# Mutating an antibody Fv against a bacterial YcfA family protein

Target, a bacterial YcfA family protein: MSPRLPNITAKEAASAFAKAGFKLVGQRGSHARMKNAEGVQIVIPMHTGDIKRPLLKAAIKQAGLTETEFRKLL

Starting Fv, with each chain numbered sequentially: VH: EVQLLESGGDLIQPGGSLRLSCAASGVTLEDYNMSWVRQAPGKGLEWVSIINIFDLETYADSVKGRFTISRDNSKNTLYLQMHSLRAEDTAVYYCARISGDLAMIVWGKGTTVTVSS VL: DIVMTQSPSFLSASVGDRVTITCRASQGIYNDLAWYQQKPGKAPKLLIQAASTLASGVPSRFSGSGSGTEFTLTISSLQPEDFATYYCQQYYLLPLTFGQGTKVEIK

Here is the predicted structure of the unmutated complex.
Amino acid sequence: MSPRLPNITAKEAASAFAKAGFKLVGQRGSHARMKNAEGVQIVIPMHTGDIKRPLLKAAIKQAGLTETEFRKLL
Amino acid sequence: EVQLLESGGDLIQPGGSLRLSCAASGVTLEDYNMSWVRQAPGKGLEWVSIINIFDLETYADSVKGRFTISRDNSKNTLYLQMHSLRAEDTAVYYCARISGDLAMIVWGKGTTVTVSS
Amino acid sequence: DIVMTQSPSFLSASVGDRVTITCRASQGIYNDLAWYQQKPGKAPKLLIQAASTLASGVPSRFSGSGSGTEFTLTISSLQPEDFATYYCQQYYLLPLTFGQGTKVEIK
């Protein structure tokens, strides 16, 4: 069984994506757009508190990462 | 009442370093997106850098690698650390509180940096 | 980078005139556009965000319109205190970019 993805804050998730090479490219309301060098885009909610797990899993998949790869960036 | 007050501008030689400060009052800086914008004498406005509420940073290409935006939430202060200064960095530097959509909602009074031999 | 082009760069008008300043984006930016007013020796001041939403305390003679690539700031009846330089700014994509400015002189 794969290790479970921990509950993390939206800020912690954004930091992990930054370590994966994603950079802020836009922001509208409560959402930030981040893009990597390959042009892949993700959207991160800019709320305090934990990011909802389905949203986090979708963002990790959109970023082209496995959950195992993402956990190493926490 | 939200107020932003920049300081640290000076006359400096090319290649020098300066750190600009922006002290905030009437607001907790940690809760806001912040930006630096500069204006060369007689010229228009040029965006320099942004730091958002998640501490994600972005820089204009003209300053990337030379300038670093940061903040100290315990001092309620935004910083711009500048290295390898050039004559074209001569400007009035404004800090600004920006909206969630990145519009410049509140501007500071500005601090003047002059880079000259 | 999204290039913002203002026109005209300079205009002279009389008190009471209707003044129109145009801002064009090099690509679509939806309504992610702000207008600022700057008087000599002062910091810029927000007039309009979201292309058409007046900032708090801005006189109703100021209005904004447009979307996509073409935007307009209108001053319906120019007043002496409206002598300033006006800038548009897009905030759709980083890097944030400004128009080159429009200086308005009162005759």

All structures and binding effects described here are computed, not measured.

## 1. Light-chain Y92L

The CDR-L3 mutation Y92L is expected to reduce affinity. Light-chain Tyr92 hydrogen-bonds through its backbone to target Arg33, whereas leucine only grazes Arg33 and Gly26. Since leucine has the same backbone atoms, the side chain may influence how the loop sits. New packing by heavy-chain Ile50 on target Leu24 and heavy-chain Leu56 on target Ala14 does not compensate, and the starting design remains the running best.

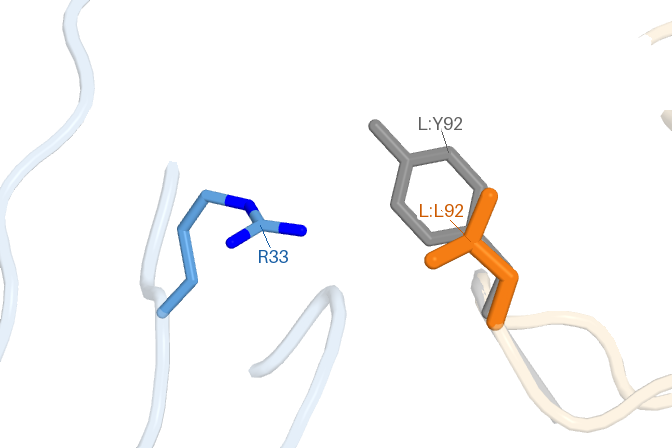
Light-chain Y92L beside target Arg33, with the old side chain gray, the new one orange and the target blue. The close-ups each come from a single predicted structure, whose polar contacts are dashed; the description keeps to bonds found in a majority of the models.

## 2. Heavy-chain D101S

With D101S in CDR-H3, expected affinity hardly changes. Serine preserves the hydrogen bond from heavy-chain Asp101 to the backbone of target Gly29 but gives up packing on Arg28, while heavy-chain Phe54 picks up target Pro45. A small polar group seems sufficient here, even without a charge. Aspartate stays.

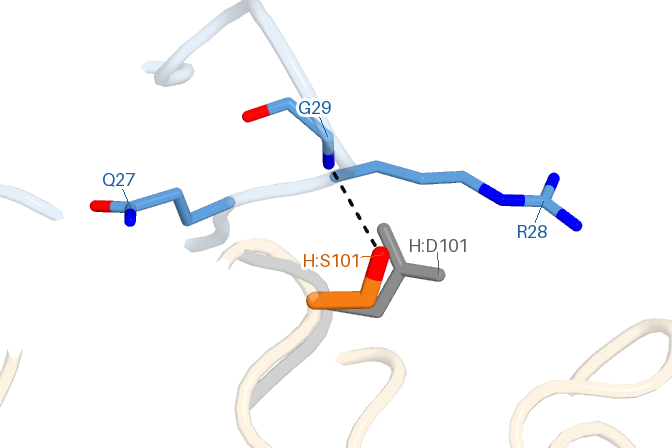
Heavy-chain D101S with target Gln27, Arg28 and Gly29.

## 3. Heavy-chain N33H

N33H, in CDR-H1, is expected to reduce affinity sharply. Heavy-chain Asn33 hydrogen-bonds to target Gln27, but the histidine variant cannot be placed reliably on the target. The ring may be too bulky for a site that suits a compact amide, although there are no dependable contacts to confirm this. The mutation is dropped.

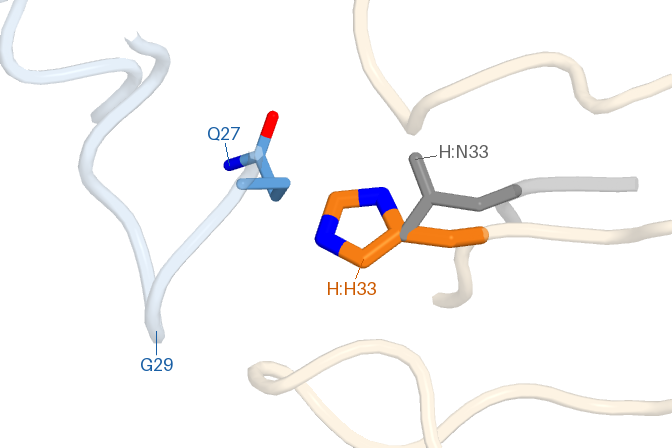
Heavy-chain N33H with target Gln27 and Gly29.

## 4. Heavy-chain N33D + F54Q

Combining N33D in CDR-H1 with F54Q in CDR-H2 gives a large expected loss of affinity, and the binding arrangement becomes uncertain. In the running best, heavy-chain Asn33 bonds to target Gln27, and heavy-chain Phe54 covers target Ala10, Lys11, Ala14 and Met46. Aspartate adds charge, while glutamine brings a polar amide to a mostly nonpolar patch. Either could be responsible, and neither is kept.

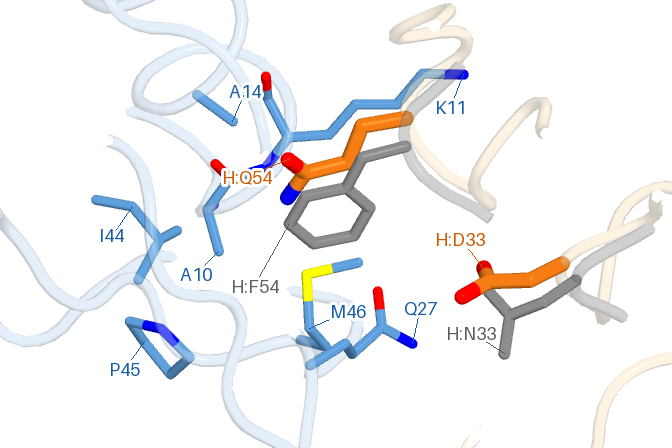
Heavy-chain N33D + F54Q laid onto the earlier design's pose, with target Ala10, Lys11, Ala14, Gln27 and Met46.

## 5. Heavy-chain F54M

F54M in CDR-H2 is expected to leave affinity much as it is. Methionine covers the same target residues as phenylalanine, suggesting that the patch needs no aromatic ring. Heavy-chain Leu56 gains target Ala14, but heavy-chain Asn52 loses its packing on target Leu24. Hydrogen bonds from heavy-chain Thr58 and Gly100 to the backbones of target Leu24 and Gly29, respectively, also disappear. The running best is unchanged.

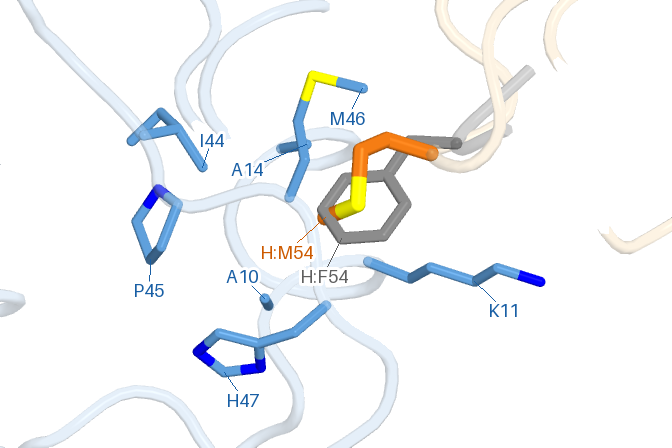
Heavy-chain F54M among target Ala10, Lys11, Ala14, Ile44 and Met46.

## 6. Heavy-chain E57I

The CDR-H2 mutation E57I is expected to enhance affinity, and this variant becomes the running best. Neither glutamate nor isoleucine contacts the target consistently. Neighboring heavy-chain Leu56 gains packing on target Ala14, but it also does so in variants 1 and 5, which show no improvement. The contacts therefore leave the gain unexplained; an indirect effect on loop shape or charge is possible.

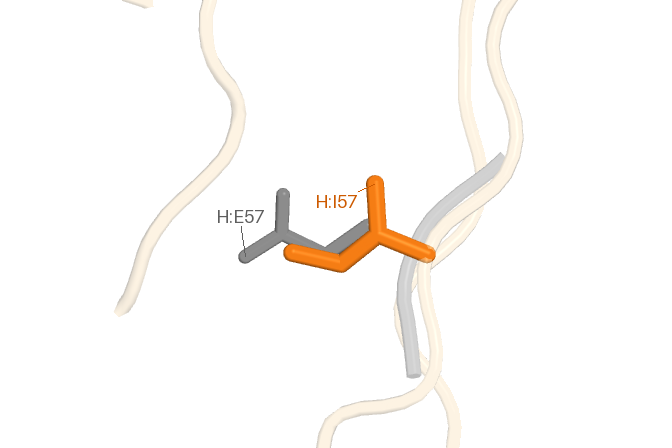
Heavy-chain E57I, with no target residue near enough to draw.

## 7. Heavy-chain T58V + L102T

Expected affinity falls steeply when T58V in CDR-H2 is paired with L102T in CDR-H3. Valine lacks the hydroxyl of heavy-chain Thr58, so a hydrogen bond to the backbone of target Leu24 gives way to packing. Heavy-chain Thr102 still rests on target Gln27, but offers less nonpolar surface than leucine.

Light-chain Tyr30 gains packing on target Arg28, while heavy-chain Leu56 loses target Ala14 and heavy-chain Asp101 loses its bond to target Gly29. The lost hydrogen bonds may matter, but the mutations cannot be judged separately. Both are discarded.

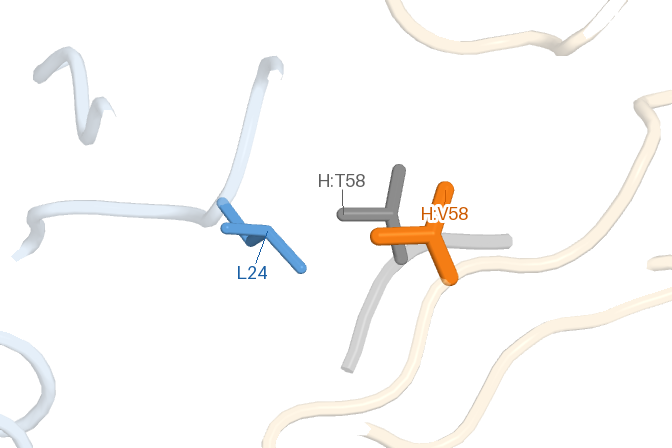
Heavy-chain T58V beside target Leu24.

## 8. Heavy-chain F54L

F54L in CDR-H2 is expected to enhance affinity and joins E57I in the running best. Going into this variant, heavy-chain Phe54 packs on target Ala10, Lys11, Ile44 and Met46. Leucine keeps these and also reaches Ala14, while heavy-chain Asp55 adds packing against target Lys11. A compact, branched side chain may fit between the target's helix and Met46 better than a flat ring or a flexible methionine.

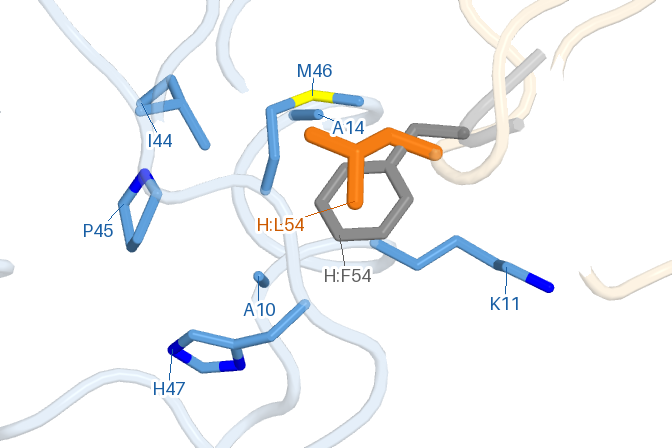
Heavy-chain F54L among target Ala10, Lys11, Ala14, Ile44 and Met46.

## 9. Light-chain L93V

No appreciable change in affinity is expected from L93V in CDR-L3. Leucine and valine both merely brush target Val25 and Arg33, so shortening the side chain probably sacrifices little buried surface. Light-chain Leu93 is retained.

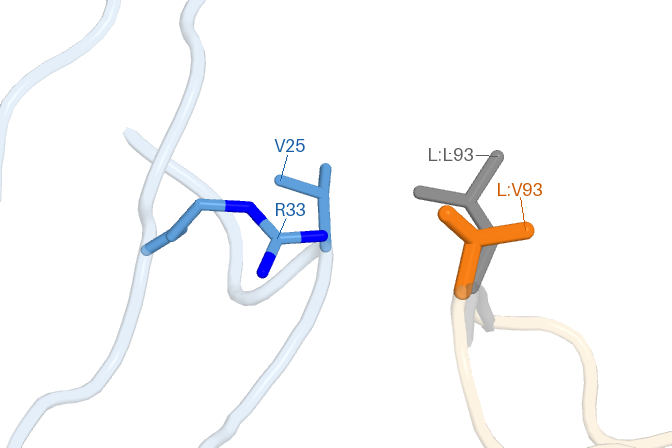
Light-chain L93V near target Val25 and Arg33.

## 10. Heavy-chain N52V + L56I

Together, the CDR-H2 mutations N52V + L56I are expected to reduce affinity greatly, and no trustworthy model of the complex emerges. Heavy-chain Asn52 hydrogen-bonds to target Gln27 and packs on Met46, while heavy-chain Leu56 lies against target Ala14, Leu24 and Met34. Valine cannot form that side-chain hydrogen bond, and both replacements branch close to the backbone, which could distort the loop. Their separate effects are unknown, and the pair is set aside.

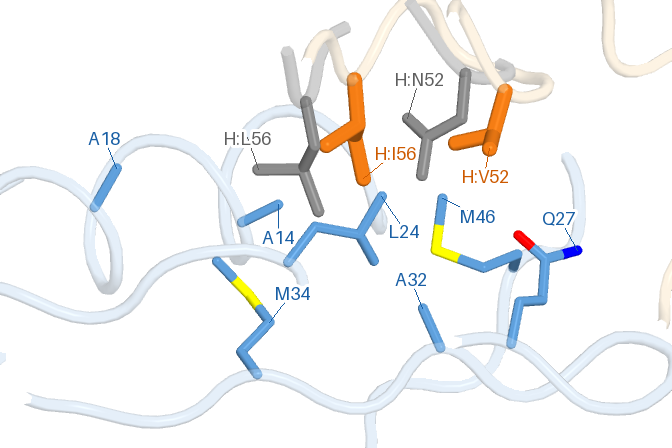
Heavy-chain N52V + L56I with target Ala14, Leu24, Gln27, Met34 and Met46.

## 11. Heavy-chain M104F

Expected affinity holds roughly steady with M104F in CDR-H3. Neither side chain makes lasting contact with the target, so the added ring apparently has nothing there to pack against. Heavy-chain Met104 stays.

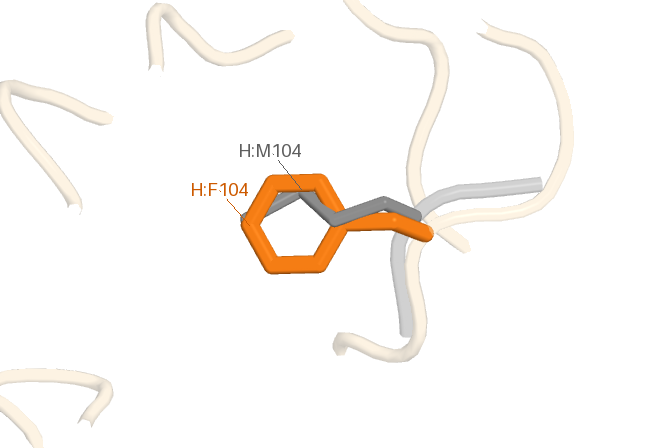
Heavy-chain M104F, with no target residue close enough to show.

## 12. Heavy-chain I53W + light-chain D32E

Heavy-chain I53W in CDR-H2 and light-chain D32E in CDR-L1 are jointly expected to reduce affinity by a wide margin. Tryptophan keeps isoleucine's packing on target Met46 and extends to His47. Glutamate keeps aspartate's salt bridge to target Arg28 and also packs against it. The only contact lost is the packing of heavy-chain Asp55 on target Lys11.

These changes do not account for so large a decline. Either larger side chain might strain the fit, a reminder that touching more of the target need not help. Neither is carried forward.

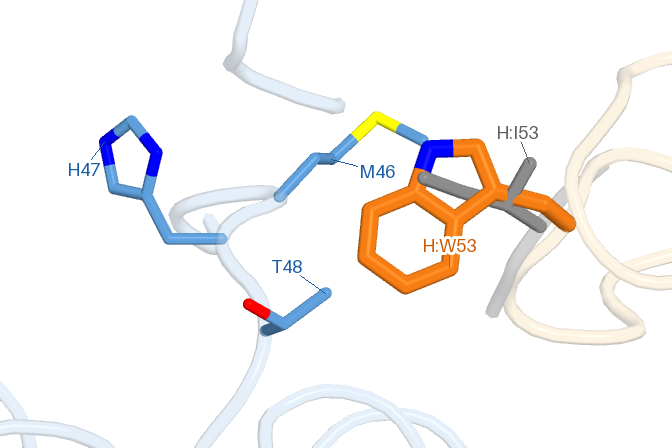
Heavy-chain I53W with target Met46, His47 and Thr48.

## 13. Heavy-chain L54R

L54R in CDR-H2 is expected to reduce affinity substantially. Arginine still packs on target Ala10, Lys11 and Met46, and it hydrogen-bonds to the Met46 backbone, but it abandons Ala14 and Ile44. Heavy-chain Asn52 also loses its packing on target Met46. The new bond probably cannot repay the lost nonpolar contact and the cost of placing a positive charge near target Lys11. Leucine remains.

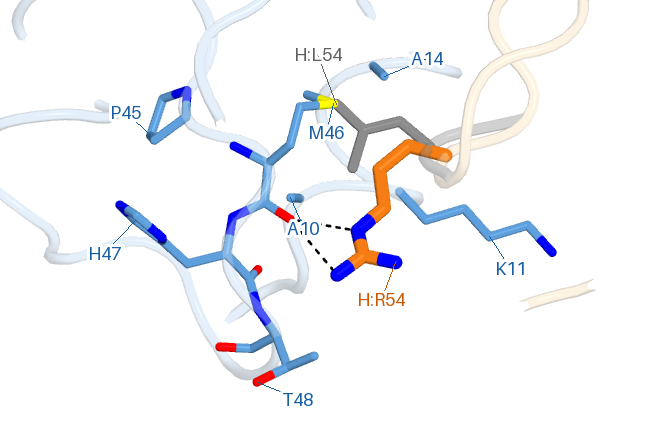
Heavy-chain L54R with target Ala10, Lys11, Ala14 and Met46.

## 14. Heavy-chain Y32N + light-chain Y92E

Pairing heavy-chain Y32N in CDR-H1 with light-chain Y92E in CDR-L3 is expected to enhance affinity, and both mutations enter the running best. Heavy-chain position 32 has no stable target contact before or after. Light-chain Glu92 preserves tyrosine's backbone hydrogen bond to target Arg33 and adds salt bridges to Arg28 and Arg33.

An acid complements these arginines as the leucine of variant 1 cannot. That is a plausible source of the gain, but no variant separates it from the effect of Y32N.

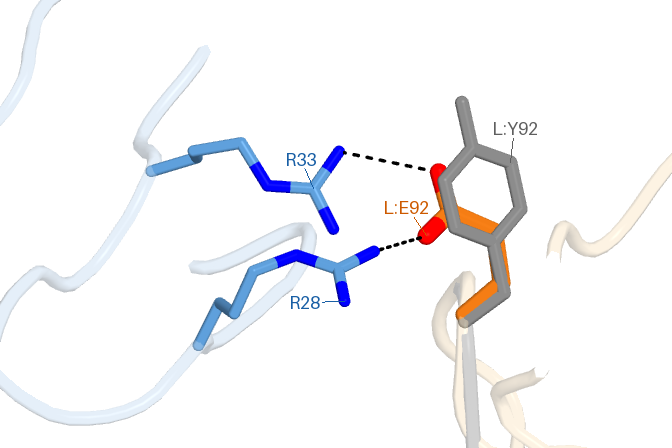
Light-chain Y92E with target Arg28 and Arg33.

## 15. Heavy-chain L29V

L29V in CDR-H1 is expected to be about neutral for affinity. Neither leucine nor valine engages the target steadily, and the smaller nonpolar residue appears to be tolerated. The running best keeps heavy-chain Leu29.

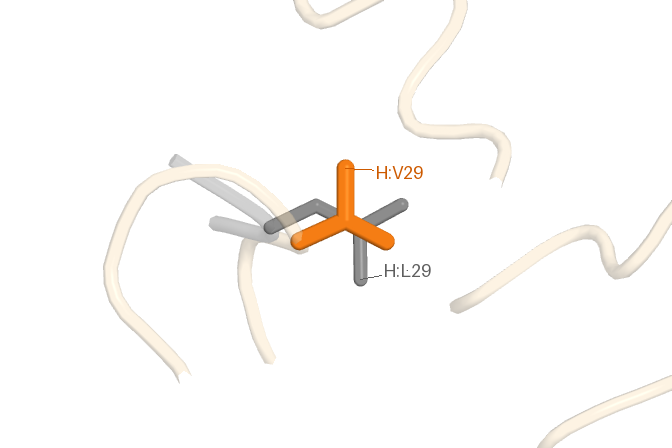
Heavy-chain L29V, with no target residue within drawing range.

## 16. Light-chain L93V

Repeated beside the new light-chain Glu92, L93V in CDR-L3 again leaves expected affinity essentially unchanged. Leucine now skims only target Val25, and valine skims Val25 and Arg33. Such glancing contacts seem to count for little in either background, and leucine stays.

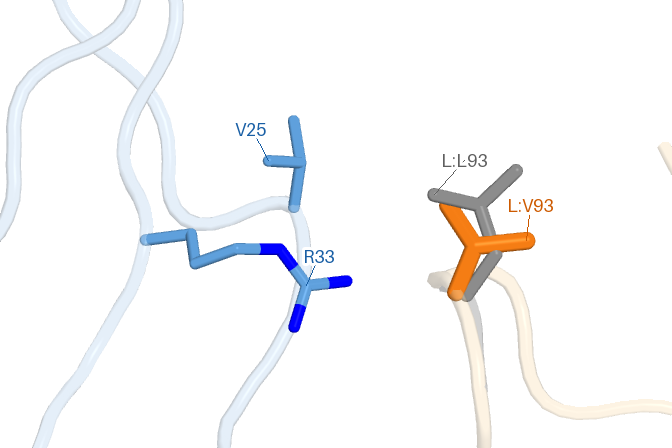
Light-chain L93V near target Val25 and Arg33.

## 17. Light-chain Y91H

Y91H in CDR-L3 is expected to have little effect on affinity. Although it adjoins light-chain Glu92, this position makes no persistent target contact with either ring. Belonging to a binding loop does not by itself put a side chain in the interface. Tyrosine is kept.

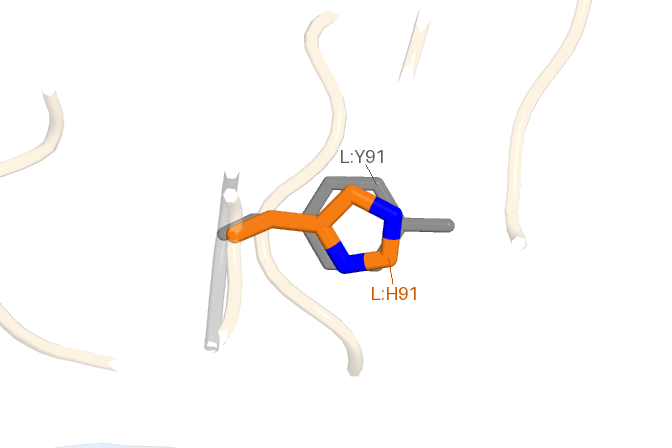
Light-chain Y91H, with no target residue near enough to include.

## 18. Heavy-chain N33D

On its own, N33D in CDR-H1 is expected to reduce affinity. Heavy-chain Asn33 now only brushes target Gln27 and Met46, whereas aspartate hydrogen-bonds to Gln27. The contacts do not explain the loss, though stripping water from a charged group may cost more than the bond returns. The background differs from that of variant 4, so this result cannot apportion that earlier loss. Asparagine is retained.

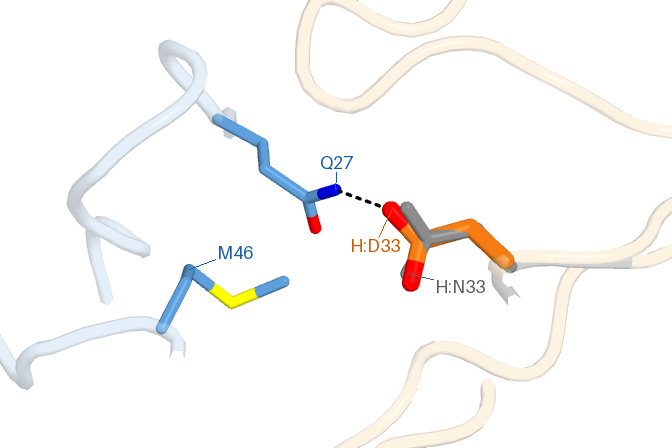
Heavy-chain N33D with target Gln27 and Met46.

## The resulting design and what the target favors

The best design overall is variant 14, carrying heavy-chain Y32N + F54L + E57I and light-chain Y92E. Its interface is modelled with confidence, and it is expected to have much higher affinity than the starting Fv.

Final sequence: VH: EVQLLESGGDLIQPGGSLRLSCAASGVTLEDNNMSWVRQAPGKGLEWVSIINILDLITYADSVKGRFTISRDNSKNTLYLQMHSLRAEDTAVYYCARISGDLAMIVWGKGTTVTVSS VL: DIVMTQSPSFLSASVGDRVTITCRASQGIYNDLAWYQQKPGKAPKLLIQAASTLASGVPSRFSGSGSGTEFTLTISSLQPEDFATYYCQQYELLPLTFGQGTKVEIK

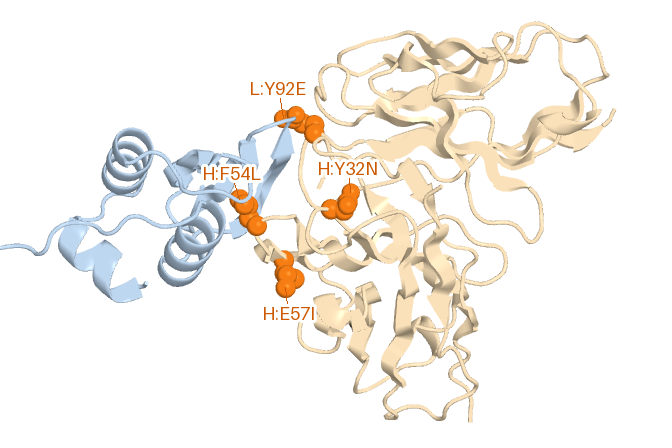
The whole final complex, with the target pale blue, the Fv pale orange and side chains that differ from the start as orange spheres.

The predictions favor nonpolar side chains against the target's helix and the adjoining surface. Heavy-chain Leu54, the best residue tried at its position, covers target Ala10, Lys11, Ala14, Ile44 and Met46. Heavy-chain Ile53 and Leu56 extend the coverage across target Met46, Leu24 and Met34, and light-chain Leu94 packs on target Leu24 and Val25 while bonding backbone to backbone with Val25. Heavy-chain Ile57 is favored too, apparently indirectly.

Acids face the target's positive charges in the best model: heavy-chain Asp55 pairs with Lys11, light-chain Asp32 with Arg28, and light-chain Glu92 with Arg28 and Arg33. Target Gln27 is held by hydrogen bonds from heavy-chain Asn52 and the Gly100 backbone, and by packing from heavy-chain Leu102. At heavy-chain position 101, either aspartate or serine can bond to the backbone of target Gly29.

The predictions disfavor arginine at heavy-chain 54, histidine or aspartate in place of heavy-chain Asn33, and leucine at light-chain 92. They also argue against N33D + F54Q, T58V + L102T, N52V + L56I and I53W + D32E, although only as pairs. Throughout, a side chain's shape and charge appear to matter more than simply adding a contact.